Fitting a minibinder to a helical face of an aldolase

A helical surface poses an awkward chemical problem: its oily side chains lie among polar and charged ones, so a binder must cover the former without stranding the latter. Here the surface belongs to fructose-bisphosphate aldolase from Pseudomonas, and the binder has three helices and 80 residues. All structures and binding effects below are computed, not measured.

Target sequence: MNTQNRYIPLSTNFTTIPVLVIDTNASLDDLQTSAYQRLQAASDLLETMTCVSLVTTCDKDFTHVTNAAYLLVREGCDLLQLVQQRTMALSRQVAQ

Starting binder: SSEVAAEFRARFARAVETGDREAALEVLRELREFLIEQYSRRLRIIARILSKLAENVGSPESRDQLRRIERFLREAAENL

Computed backbone of the complex, before any changes:
């Protein structure tokens, strides 16, 4: 295995040098679980905003919450892409 | 759910143990279809929540941000 490809940067670094990476040695189950956790957290956070947004009038607070949800969504989607790539690679191995 | 995942694992292990390549490929195809359906549904649920929030926001800047995120999610769901 090429160790240079073990770590794939998350799309949410927004820095000159990526700090946050996905460890591609993680199991398919762990990758799927991590993706689910991020997407569920984002969904729950945004659903809460629909329940409390009537109390707050500050656009800045609203933006802070939606920015946090956006990071979770981007990370979840990065993980889902890797899950799909892993299942496709496994299918190719079985087909050989 | 964890029960569904266990069923896929058991079916795949059985196909590999018996050397049934066609069965193994079928399990993987079904798993991919199941994952695509579950992921697409979750992304669309989040997109729907964002759409609801965008209807209630007065600031054009906040609405534009929510619409960009919503579009990102719908495109991600289409590209699974």
């Amino acid at each position: 295995m090429n160790t240079q490809n073990r770590y794939i940067p998350l799309s949410t670094n927004f820095t000159t040098i990526p700090v946050l990476v996905i460890d591609t040695n993680a199991s398919l189950d762990d990758l799927q679980t991590s993706a689910y956790q991020r997407l569920q957290a984002a969904s729950d956070l945004l659903e809460t905003m629909t329940c409390v947004s009537l109390v707050t009038t500050c656009d800045k607070d609203f933006t802070h919450v939606t920015n946090a949800a956006y990071l979770l969504v981007r990370e979840g989607c990065d993980l889902l892409q890797l899950v799909q790539q892993r299942t496709m690679a496994l299918s190719r191995q079985v087909a050989q | 759910s964890s029960e569904v995942a266990a069923e896929f694992r058991a079916r795949f292990a059985r196909a590999v143990e018996t050397g049934d390549r066609e069965a193994a490929l079928e399990v993987l195809r079904e798993l991919r279809e199941f994952l695509i359906e579950q992921y697409s549904r979750r992304l669309r649920i989040i997109a729907r929540i964002l759409s609801k929030l965008a209807e209630n926001v007065g600031s054009p800047e906040s609405r534009d941000q929510l619409r960009r995120i919503e579009r990102f999610l719908r495109e991600a769901a289409e590209n699974l």

Mutations always refer to the binder. Each candidate is built on the running best and compared with it.

Q: Is R9L/S40A predicted to bind more strongly, more weakly or the same? R9, in the first helix, forms a salt bridge with target D29, while S40, in the second, has no steady contact.

A: More weakly. L9 rests against D29 without the charge pairing, A40 makes no steady contact, and binder S62 and L66 lose target F62. Either mutation could be responsible.

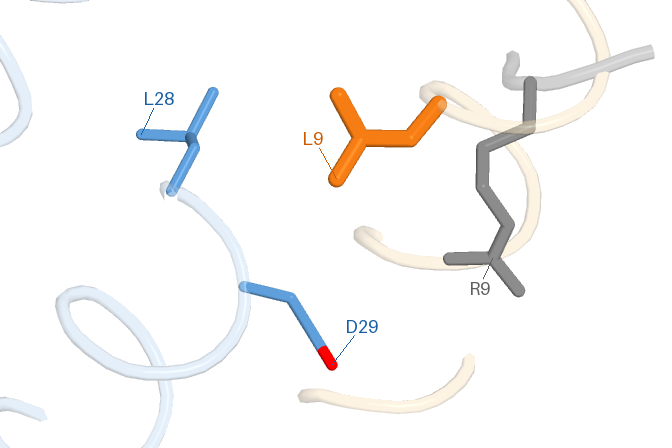
R9L near target L28 and D29, with the old side chain gray, the new one orange and target residues blue. In every panel, a dashed line is a polar contact in that particular model; the text goes by what most predictions agree on, which may be fewer bonds.

Q: How does R21Y affect predicted recognition? R21, early in the second helix, hydrogen-bonds to the backbone of target V94 and Q96 and lies against V94 and A95.

A: Recognition suffers. Y21 keeps only the packing on V94. A rigid ring probably cannot reach the backbone at the target's tip as flexible arginine does.

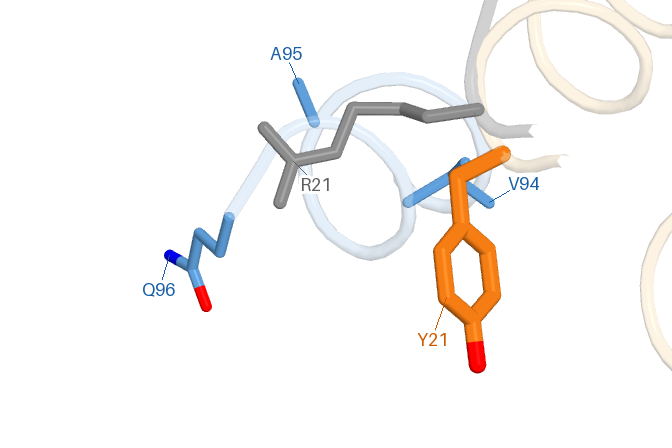
R21Y beside target V94, A95 and Q96.

Q: True or false: L31Y weakens predicted binding? L31, in the second helix, has no steady target contact.

A: False; it is predicted to bind better. Y31 reaches target L28 and T87, so the longer side chain likely spans a gap that leucine leaves open. This candidate becomes the running best.

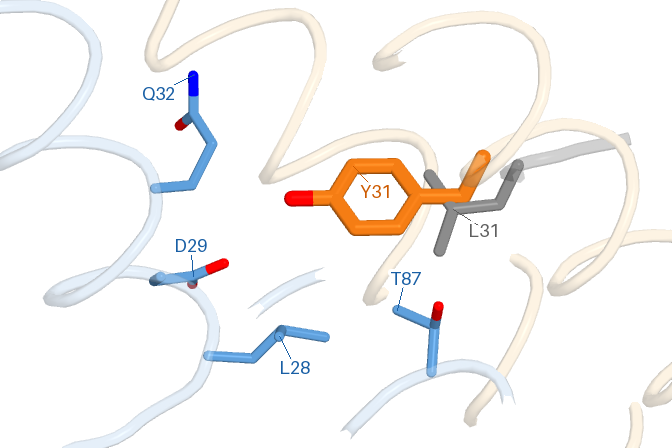
L31Y with target L28, D29, Q32 and T87.

Q: Should I49Y/L53D make the binder stick better? Late in the second helix, I49 touches target L46 and E47, and L53 sits against target L46, M49, T50 and F62.

A: No, predicted binding is far worse. Y49 keeps the same partners, but D53 only grazes L46, M49 and T50. Placing a charge in this oily patch is the likely cost, though the mutations are not separated.

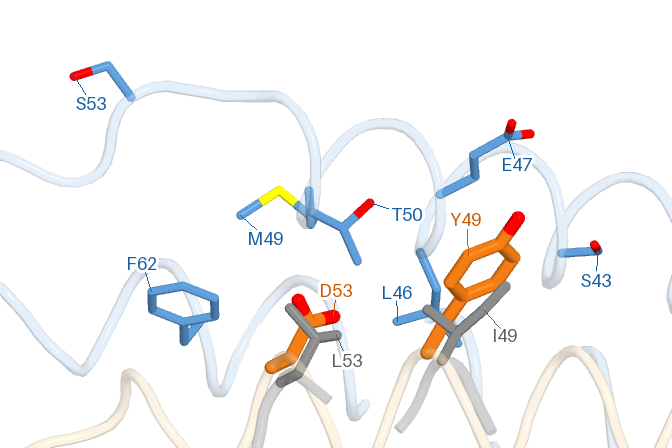
I49Y/L53D with target L46, E47, M49, T50 and F62.

Q: Stronger, weaker or unchanged: where does the prediction put Y39L/L53D? Y39, midway along the second helix, hydrogen-bonds to target Q32 and packs against Q32, Y36, L39 and L80. L53 occupies the patch around target M49.

A: Far weaker. No reliable pose emerges, so there are no new contacts to read. Losing either set of interactions might explain it.

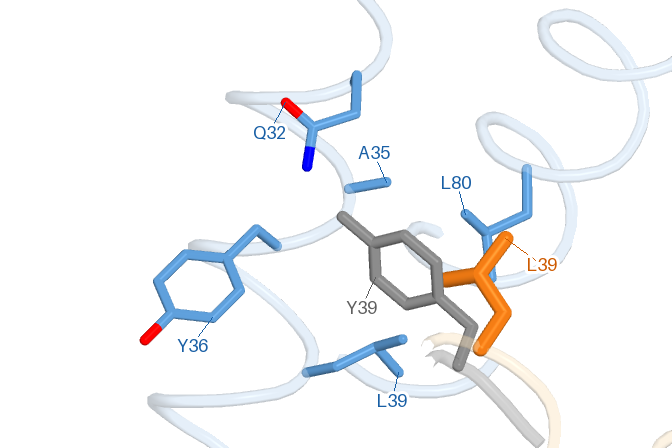
Y39L, laid onto the earlier design's pose, with target Q32, Y36, L39 and L80.

Q: What does R21S/L28F do to modelled recognition? R21 holds the backbone of target V94 and Q96, and binder L28, further along the second helix, touches target L90 and S91.

A: Recognition suffers badly, and the binder's placement becomes uncertain. Serine may be too short to reach the backbone, or phenylalanine too bulky for its space.

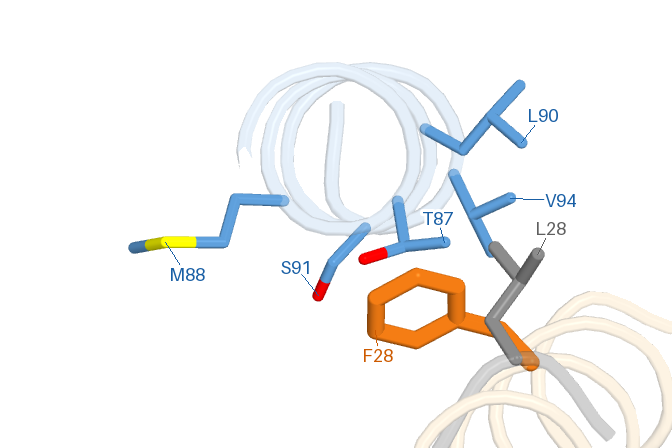
L28F among target T87, L90, S91 and V94.

Q: True or false: with L53I, the binder is expected to lose affinity? L53 contacts target L46, M49, T50 and F62.

A: False; predicted binding is about the same. I53 loses M49 but keeps the rest, suggesting that the patch accepts another hydrophobic shape of similar size. The running best keeps leucine.

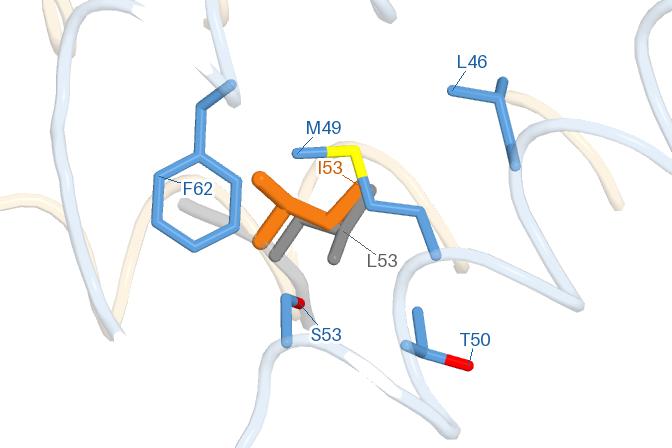
L53I with target L46, M49, T50 and F62.

Q: Does V57I/L80I improve predicted binding? V57, in the loop after the second helix, leans on target F62, and the binder's last residue, L80, skims target Q84.

A: No, it stays roughly where it was. I57 still meets F62, and I80 only brushes target L80 and Q84. These conservative swaps apparently bury little extra surface, and neither is kept.

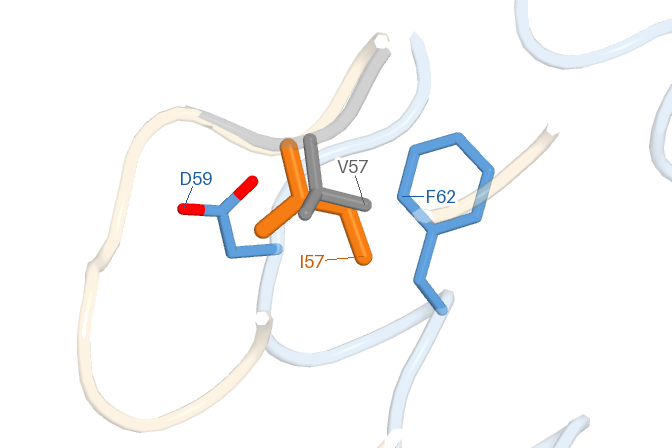
V57I near target D59 and F62.

Q: Which bin suits R42N/L73Y in the prediction: stronger, weaker or no change? R42, in the second helix, hydrogen-bonds to target Q40, and L73, in the third, rests on target V73.

A: Weaker by a wide margin, with no trustworthy pose. Asparagine may fall short of Q40, or tyrosine may crowd the space by V73; the pair cannot tell us which.

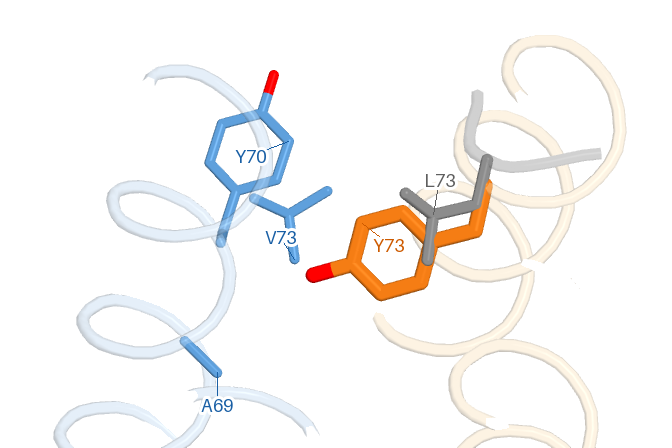
L73Y beside target A69, Y70 and V73.

Q: How does predicted recognition respond to R42M/I49L? R42 has its hydrogen bond to target Q40, while I49 lies against target L46 and E47.

A: Recognition improves. M42 packs along target Y36, L39 and Q40, L49 adds target S43, and binder K52 now meets target T50. Broader packing plausibly outweighs the lost hydrogen bond, though neither mutation can claim sole credit. Both enter the running best.

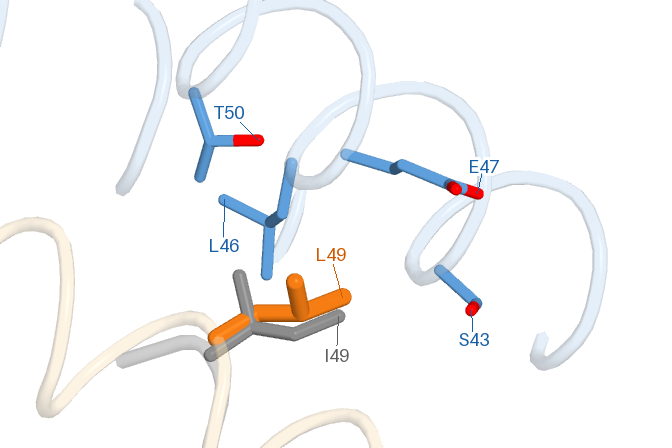
I49L with target S43, L46, E47 and T50.

Q: True or false: R21K lowers predicted affinity? R21 touches target V94 and hydrogen-bonds to the backbone of V94 and Q96.

A: False; the modelled binder does about as well. K21 keeps the bond to Q96 and lies along V94 and A95. Lysine, also a long, flexible donor, seems an adequate substitute, but arginine stays.

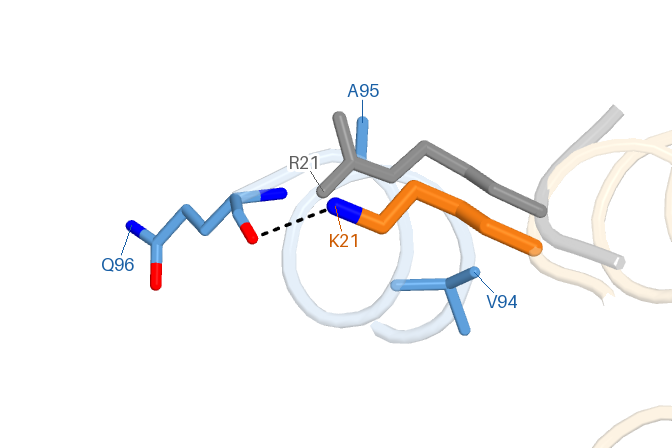
R21K beside target V94, A95 and Q96.

Q: Is R21Y/M42W expected to tighten binding? R21 grips the backbone at the target's tip, and M42 covers target Y36, L39 and Q40.

A: No, predicted binding is much worse. Y21 again loses the backbone bonds, while W42 keeps methionine's partners and adds target S43. R21Y hurt alone earlier and probably contributes; the contacts do not show whether tryptophan adds a penalty.

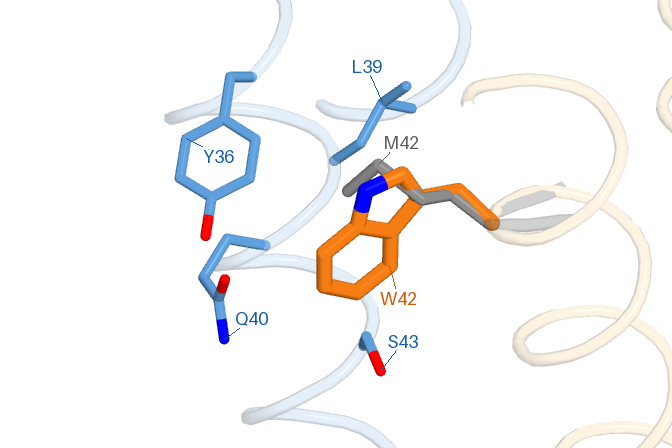
M42W with target Y36, L39, Q40 and S43.

Q: Does L49Y come out stronger, weaker or unchanged in the model? L49 touches target S43, L46 and E47.

A: Essentially unchanged, so leucine stays. Y49 trades S43 for T50, while binder L53 and N56 each shed some packing. This tolerance points further toward L53D as the problem in I49Y/L53D, although the background differs.

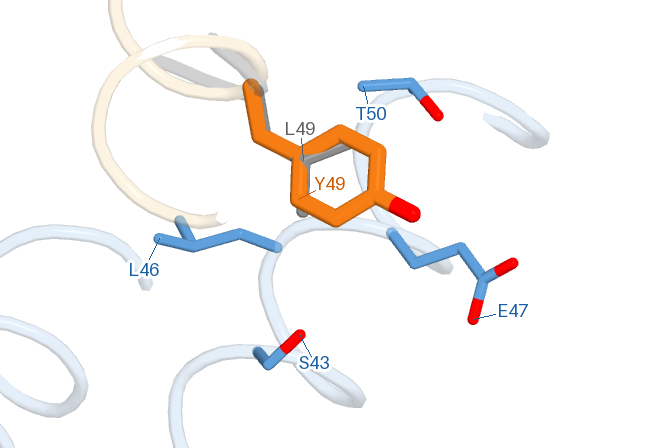
L49Y with target S43, L46, E47 and T50.

Q: What is the predicted effect of R9L alone on recognition? R9 lies against target D29 and forms a salt bridge with it.

A: Recognition improves, giving a new running best. L9 packs against target L28 and D29, and the first helix gains contacts from S2 to target T33 and from A5 to target Q32. Closer packing may be worth more than the salt bridge. The earlier setback with R9L/S40A could reflect S40A or the different background, which lacked Y31, another neighbour of target L28.

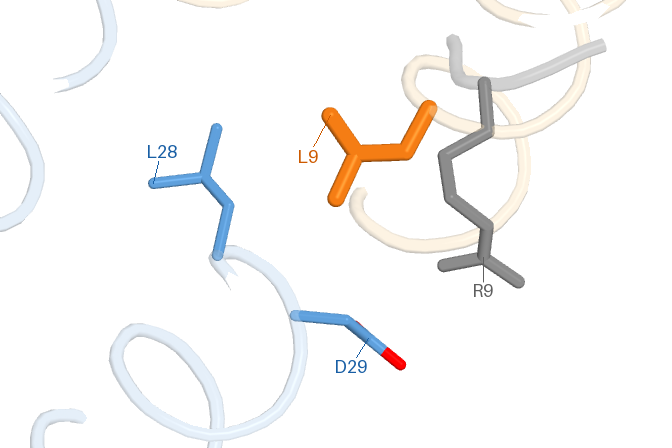
R9L next to target L28 and D29.

Q: True or false: Y39M reduces predicted binding? Y39 hydrogen-bonds to target Q32 and the backbone of Q32 and Y36, and nestles among Q32, A35, Y36, L39 and L80.

A: True, and the predicted drop is large. M39 touches only target C77 and L80, and binder L43 and I46 lose target L39. This site seems to need tyrosine's combination of a broad ring and a hydroxyl, which leucine also lacks.

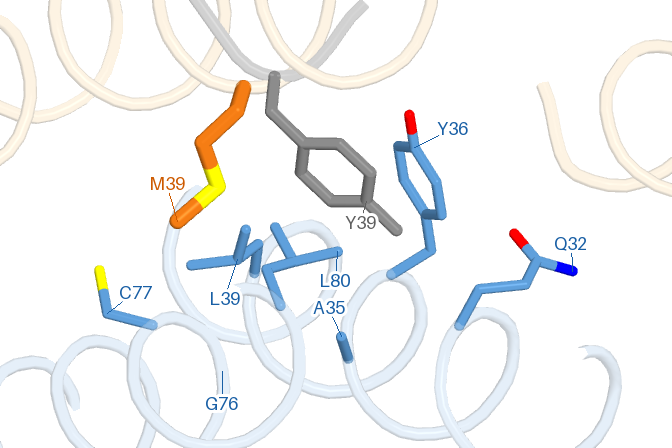
Y39M with target Q32, A35, Y36, L39, C77 and L80.

Q: Would A6R/N56R raise predicted affinity? A6, in the first helix, scarcely reaches target D29, and N56, ending the second, touches target L54.

A: No, it holds about level. R6 forms a salt bridge with D29 and R56 keeps L54, but binder S2 and K52 lose their contacts. Gains and losses may cancel, and neither mutation is kept.

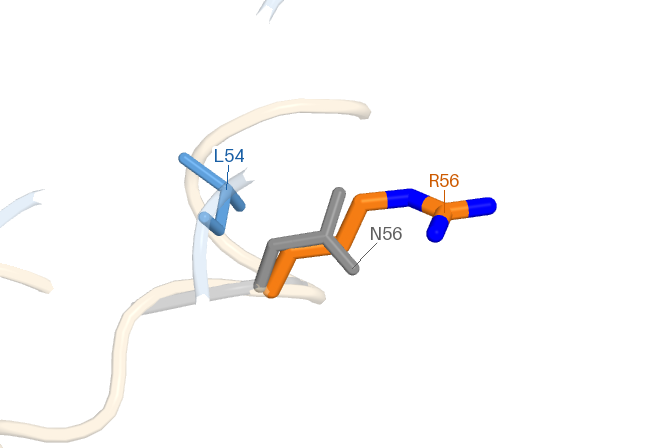
N56R beside target L54.

The best design overall carries R9L/L31Y/R42M/I49L. It is predicted to bind far better than the start, with a confidently modelled interface.

Final binder: SSEVAAEFLARFARAVETGDREAALEVLREYREFLIEQYSRMLRIIARLLSKLAENVGSPESRDQLRRIERFLREAAENL

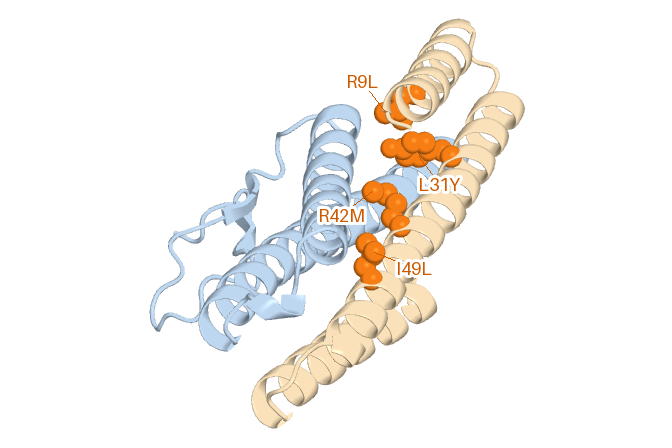
The final complex, with the target pale blue, the binder pale orange and side chains that differ from the start as orange spheres.

The predictions favor a long, mostly hydrophobic interface carried by the binder's second helix, with a few well-placed hydrogen bonds. They favor tyrosine at binder position 39, by target Q32 and Y36, and arginine or lysine at 21, reaching the backbone at the target's tip. Position 53 suits leucine or isoleucine against target L46 and F62. Tyrosine at 31 and leucine at 9 both cover target L28, while methionine at 42 and leucine at 49 help as a pair, with tyrosine tolerated at 49.

The predictions argue against methionine at 39 and tyrosine at 21. Aspartate at 53, leucine at 39 and larger rings at 28, 42 or 73 also look risky, though they appear only in paired mutations. A salt bridge to target D29 appears to be optional.